# Fitting a Minibinder to a Clp Protease Subunit

At the centre of our site sat a phenylalanine, its flat, oily ring presented on a helix beside another phenylalanine and two methionines. It belonged to the proteolytic subunit of the ATP-dependent Clp protease from Lactobacillus.

Here is the target: MKKIAIKGPIIDDQTGEFMTMFGADSYAYPSKLAKDLKDAGGDDVVLEINSPGGYTSSGAEMYTALKEYSGKIEAHIVGEADSAGSFVAMSADKVLMSPMAMMMIHRASGGNQGTSTDMQSTAQALDELDQNIVNAYVAKTGKSKEDIYQLMQKTTWMNAETAVKNGFADGLMEFDDTRSDQVQEPAFVNAAIPIPHLKDDMIEKLKAFIESQKTNDVDKPTQENTNKKITKTELVNHKLGLLFGGK

Here is the starting binder, 71 residues in three helices: MSKDERIQRIAEKMEAFHDDLEENGGKLNDELMEQGREIFRELMSALRKYNMDPSDLDELLELFIDQLTDF

Predicted starting complex, target first:
Amino acid sequence: MKKIAIKGPIIDDQTGEFMTMFGADSYAYPSKLAKDLKDAGGDDVVLEINSPGGYTSSGAEMYTALKEYSGKIEAHIVGEADSAGSFVAMSADKVLMSPMAMMMIHRASGGNQGTSTDMQSTAQALDELDQNIVNAYVAKTGKSKEDIYQLMQKTTWMNAETAVKNGFADGLMEFDDTRSDQVQEPAFVNAAIPIPHLKDDMIEKLKAFIESQKTNDVDKPTQENTNKKITKTELVNHKLGLLFGGK
Amino acid sequence: MSKDERIQRIAEKMEAFHDDLEENGGKLNDELMEQGREIFRELMSALRKYNMDPSDLDELLELFIDQLTDF
């Protein structure tokens, strides 16, 4: 069985690819999962899950990719599977939980700015999204839609035994006292890491930067303005000072 | 190392990285990638040490992205 990690916040591909480029491997995102599934080539897969959730649209894309995968998928919840992390786990053929693991389910949330019509539209979108999420949990547990919705409405936390009792997991992980000869990757269970919410203009800057790394165009930099350089360094130092010095 | 000394060191590394990247036409090579990863690791380590806040992560990322893109 190939092991695929779904560890850390679930985020968009642009932010995730940027994080990976600069060595921050504590995030999950759809293109990373798609690559790992392609590399698994139809073999049976173990998903190692430790995720607080994140972007519902990214989680939905990951759920879809896992449901479309031709091999068998066994999810191992090794820390937490919360929010989008839990409904991604529901895509698996079998779900096992560590005795120390937790699962949480809740309603989709979001915000908007604008007119009262815009607010009503956002609320309607969240209601529709909840129905999709409810269906994923129903498919796994066999509970009624109403029962699942009520559990989501209350923000339900489940330990491993509770999740098994309620049908969200199929069993507990069992640990062999006999040492395996198989090499296992180190656990990358990190402390809680906040979910980045980069603004659209920053996402556009990332897209342009990534694209510029793929072209053969070489632009010579113009002569730098010395005043601009000094001011930029002072601004960077000031921003870092505010960010860390206030704590 | 004091907090102020750490901040100053990171700022100096970010300035050098920005200058080196600009001299390379805004293109990462293996050496620049290693340089950027070292800085990013130090930023993330400092953020964890001084207690994470979601808005702090966004501001840190925006600052680093500006170093990659603003010439």

Every structure and change in binding that follows was computed, and none was measured. That phenylalanine was target Phe22. Each design edited the best binder so far, which I'll call the parent sequence.

## The first helix and its loop

Think of lysine in place of binder Leu28 as a large downgrade to predicted binding. This loop leucine had rested against target Phe209, its backbone hydrogen-bonded to target Gln213. With lysine, the binder could not be placed reliably, perhaps because a charge suited that oily neighbourhood poorly.

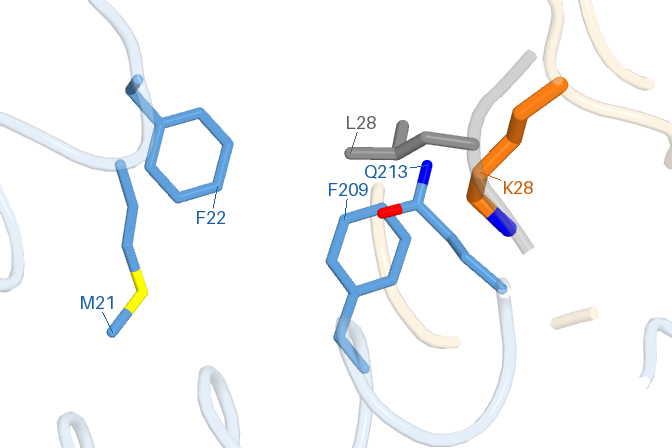
Lysine (orange) in place of binder Leu28 (gray), with target Met21, Phe22, Phe209 and Gln213 (blue). Each close-up shows one of several predicted models, with close polar atoms joined by dashes; some don't hold up in repeat predictions, and the text doesn't count them.

Next to the parent sequence, the design with tryptophan in place of Met14 was predicted to bind far worse. The flexible methionine had touched target Val236, and afterwards no dependable arrangement emerged. The rigid double ring may have been too big for the space.

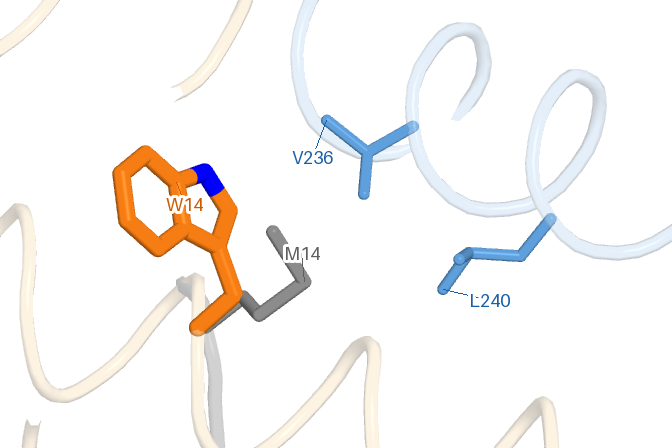
Tryptophan in place of Met14, overlaid on the earlier pose, with target Val236 and Leu240.

What phenylalanine in place of Lys3 did to predicted binding was reduce it sharply. The lysine had touched target Phe244 and hydrogen-bonded to the target backbone there and at Lys247. The ring met target Phe244 and Gly245, but the binder shifted, so I suspect those hydrogen bonds had helped position it. The starting binder remained the parent sequence.

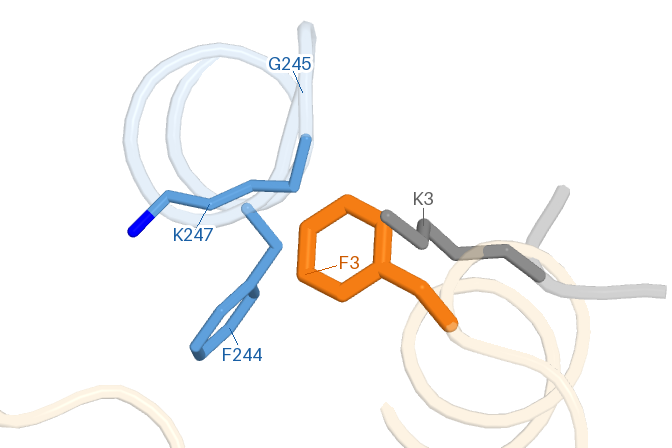
Phenylalanine in place of Lys3, with target Phe244, Gly245 and Lys247.

## The end of the second helix

Think of tyrosine in place of Leu47 as an upgrade to predicted binding, and it was carried forward. The leucine had faced target Phe244, whereas the tyrosine lay against target Pro194. Aromatic rings often sit well on proline, which may explain the gain. Meanwhile, binder Met52 and Leu60 picked up contact with target Phe244.

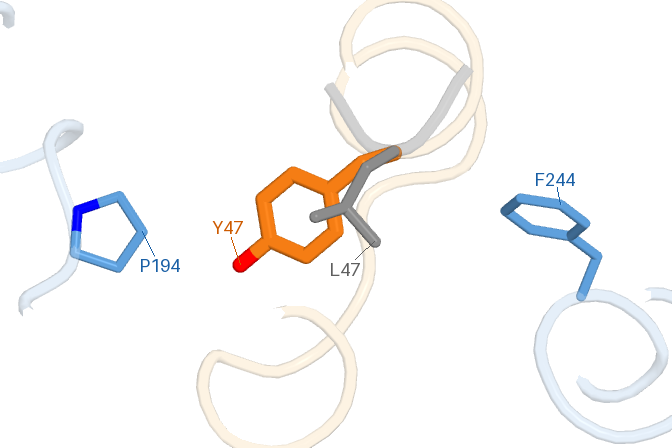
Tyrosine in place of Leu47, with target Pro194 and Phe244.

Next to this new parent sequence, the design with histidine in place of Tyr50 was expected to bind about equally well. Either ring leaned on target Phe244, so the smaller one apparently sufficed. The tyrosine stayed.

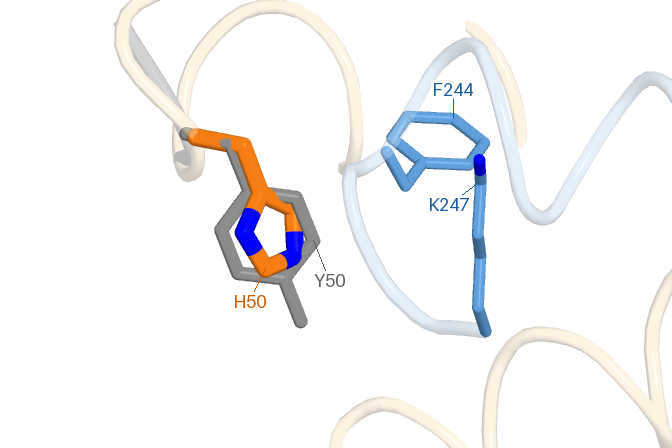
Histidine in place of Tyr50, with target Phe244 and Lys247.

## The aromatic patch and its surroundings

Three edits came together next: aspartate in place of Glu22, and lysine in place of both Glu62 and Asp70. What they did to modelled binding was reduce it greatly, and none was kept. Binder Glu22 had lacked a steady partner, Glu62 had lain against target Met202, and Asp70 had grazed target Asn225. Afterwards, the binder's position was uncertain. Reversing two charges near a lysine-rich site may have caused repulsion, but we cannot single out one edit.

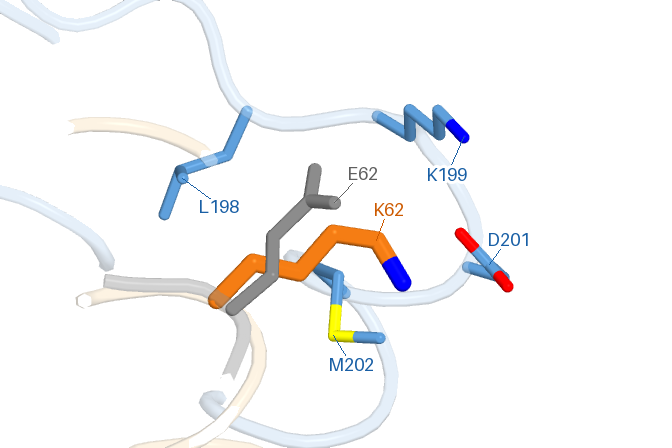
Lysine in place of Glu62, overlaid on the earlier pose, with target Leu198, Lys199, Asp201 and Met202.

Think of tryptophan in place of Leu68 as a steep downgrade to computed binding. The leucine had nestled among target Phe18, Phe22 and Phe209, while tryptophan reached only Phe22. Here a larger side chain touched less, probably because it could not fit between the rings. Leucine stayed.

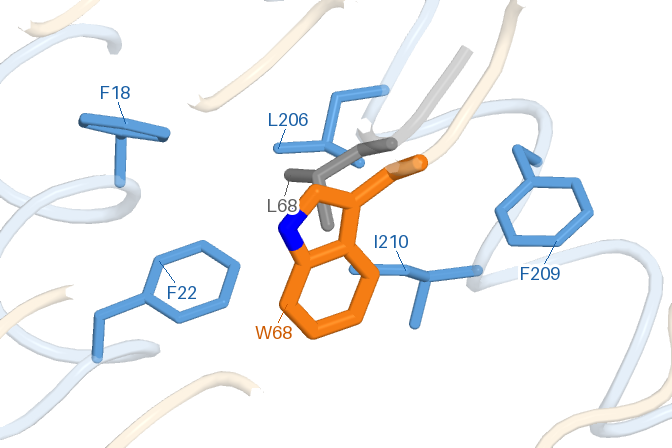
Tryptophan in place of Leu68, with target Phe18, Phe22, Leu206, Phe209 and Ile210.

Next to the parent sequence, the design with methionine in place of Phe40 was predicted to bind better, and it became the new parent. Methionine kept the ring's contacts with target Phe18, Met19 and Phe22 and added Ala24. A flexible chain plausibly followed this uneven surface more closely. Binder Phe17 also came against target Phe22.

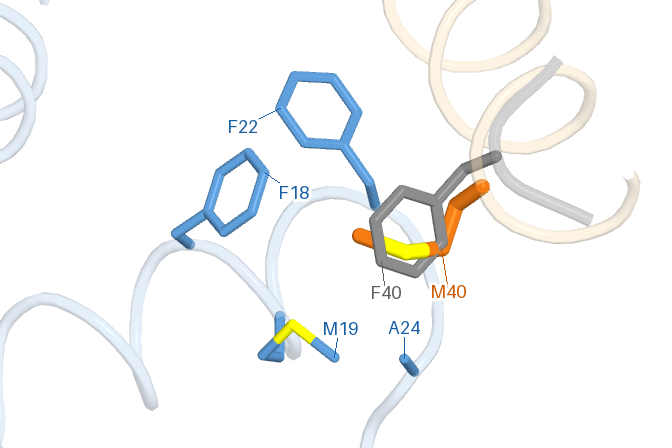
Methionine in place of Phe40, with target Phe18, Met19, Phe22 and Ala24.

What aspartate in place of Leu28 did to predicted binding was cut it severely, so it was dropped. By now the leucine touched target Met21, Phe22 and Phe209. Aspartate held no lasting contact, and the backbone hydrogen bonds from binder positions 26 and 28 to target Gln213 disappeared. Both signs of charge had fared badly here, suggesting that the position needed a hydrophobic side chain.

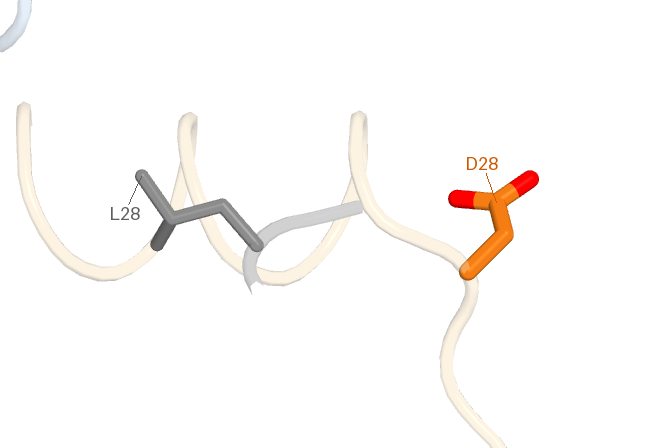
Aspartate in place of Leu28, with the old binder overlaid on the new pose.

## Along the third helix and its neighbours

Think of valine in place of Pro54 as a neutral edit for predicted binding. Proline had no regular partner, and valine only brushed target Pro194 and Ile195, presumably too lightly to matter. The parent sequence stood.

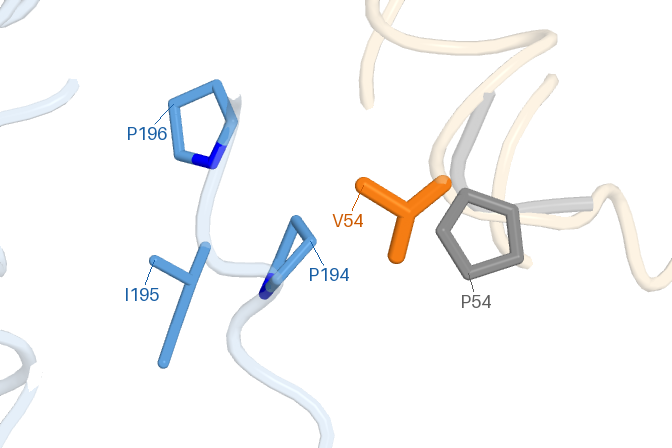
Valine in place of Pro54, with target Pro194, Ile195 and Pro196.

Next to the parent sequence, the design with asparagine in place of Asp66 was modelled to bind about as well, and it was not adopted. A salt bridge with target Lys205 became a hydrogen bond, and asparagine also touched target Met202. The neutral amide seemed a fair substitute for the charge.

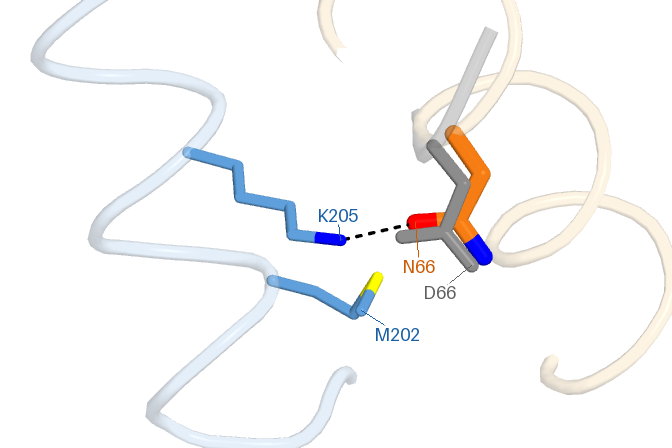
Asparagine in place of Asp66, with target Met202 and Lys205.

Then came tyrosine in place of His18, phenylalanine in place of Ile65, and alanine in place of Thr69. What this trio did to expected binding was lower it greatly, and it was discarded. Tyrosine lost the histidine's hydrogen bond to target Lys232. Phenylalanine kept target Phe18 and Leu206 but exchanged Met202 and Lys205 for Leu198. Alanine settled against target Lys205, where threonine had skimmed Lys205 and Phe209. The lost bond or the added bulk could have been responsible, but neither was tested alone.

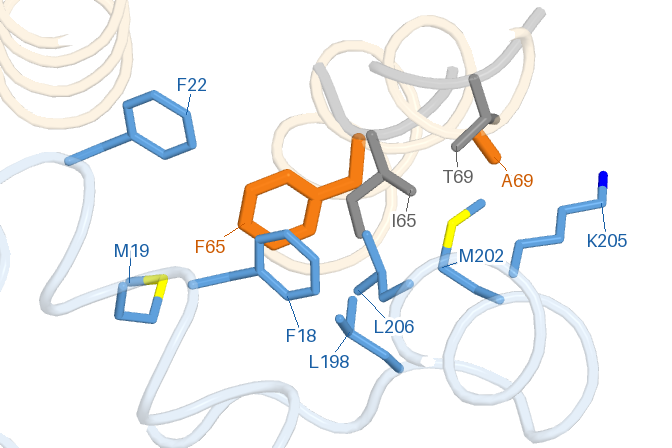
Phenylalanine in place of Ile65 and alanine in place of Thr69, with target residues including Phe18, Leu198, Met202, Lys205 and Leu206.

Think of leucine in place of Phe71 as neutral for computed binding. At the binder's tip, phenylalanine had made no consistent contact, and leucine scarcely reached target Thr222. Elsewhere, one salt bridge appeared and another vanished. The edit was not kept.

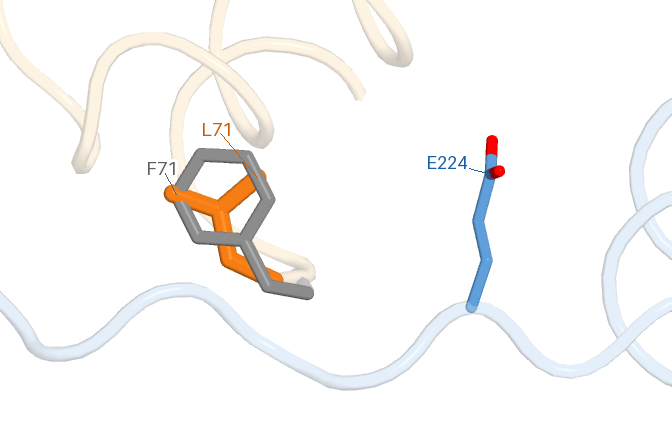
Leucine in place of Phe71, with target Glu224.

Next to the parent sequence, the design with leucine in place of Met33, phenylalanine in place of Leu57, and alanine in place of Glu59 was predicted to bind better, and all three went forward. Leucine retained target Met21 and added Phe22. Phenylalanine, like its predecessor, lay on target Pro194, and alanine kept the contact with target Leu243 while shedding a charge. Each could have improved the hydrophobic fit, though this design did not separate their effects.

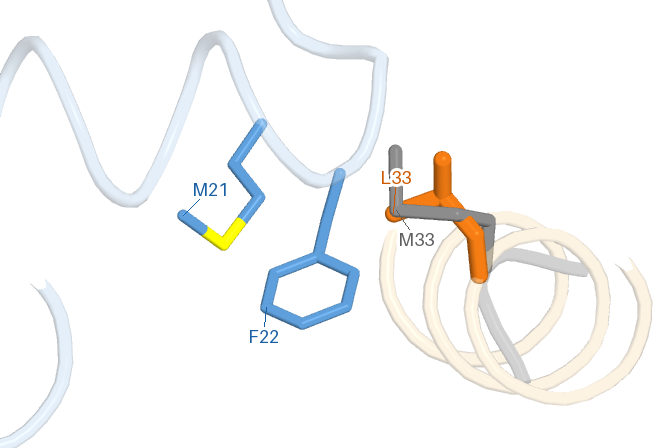
Leucine in place of Met33, with target Met21 and Phe22.

What alanine in place of Phe57 did to predicted binding was reduce it, so phenylalanine stayed. Alanine still touched target Pro194, but a methyl group probably covered less of it. Binder Leu61 and Thr69 also lost contact with target Phe18 and Phe209, respectively. This favored size at position 57 without telling us whether phenylalanine beat leucine.

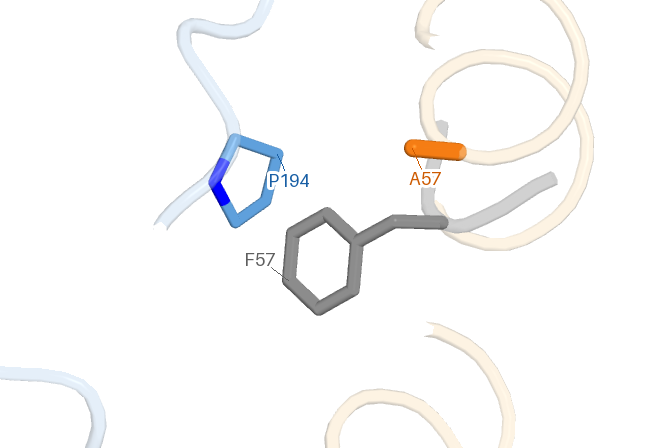
Alanine in place of Phe57, with target Pro194.

## The interface as a whole

The best design carried leucine in place of Met33, methionine in place of Phe40, tyrosine in place of Leu47, phenylalanine in place of Leu57, and alanine in place of Glu59. Its interface was modelled with confidence, and its predicted binding was far better than at the start.

Here is its sequence: MSKDERIQRIAEKMEAFHDDLEENGGKLNDELLEQGREIMRELMSAYRKYNMDPSDFDALLELFIDQLTDF

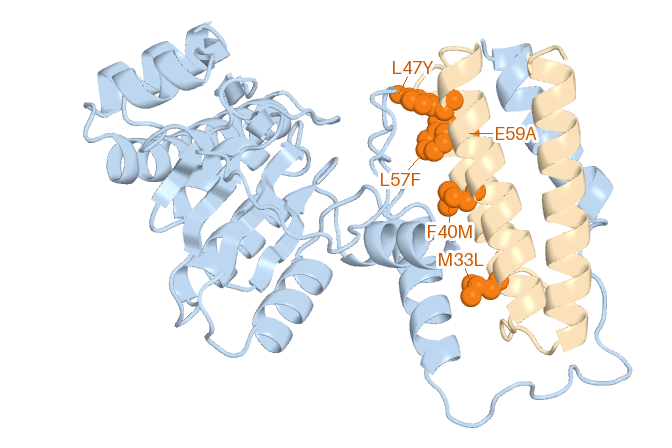
The whole final complex, with the target pale blue, the binder pale orange, and side chains that differ from the start as orange spheres.

So what did this target want? Around target Phe22 and its neighbours Phe18 and Phe209, the predictions favored medium-sized hydrophobic side chains: binder Leu28, Met40 and Leu68, with Leu33 and Ile65 supported only by grouped edits. Against target Pro194, they favored large side chains, here the rings of binder Tyr47 and Phe57. On the first helix, they preferred hydrogen-bonding Lys3 and flexible Met14. Binder positions 50, 54, 66 and 71 tolerated the substitutions tried.

The predictions argued against either charge at binder position 28, tryptophan at 14 or 68, phenylalanine at 3, and alanine at 57, and less certainly against turning acids into lysines at 62 and 70. Overall, they favored well-fitted aliphatic chains among the target's phenylalanines and broad rings over its proline.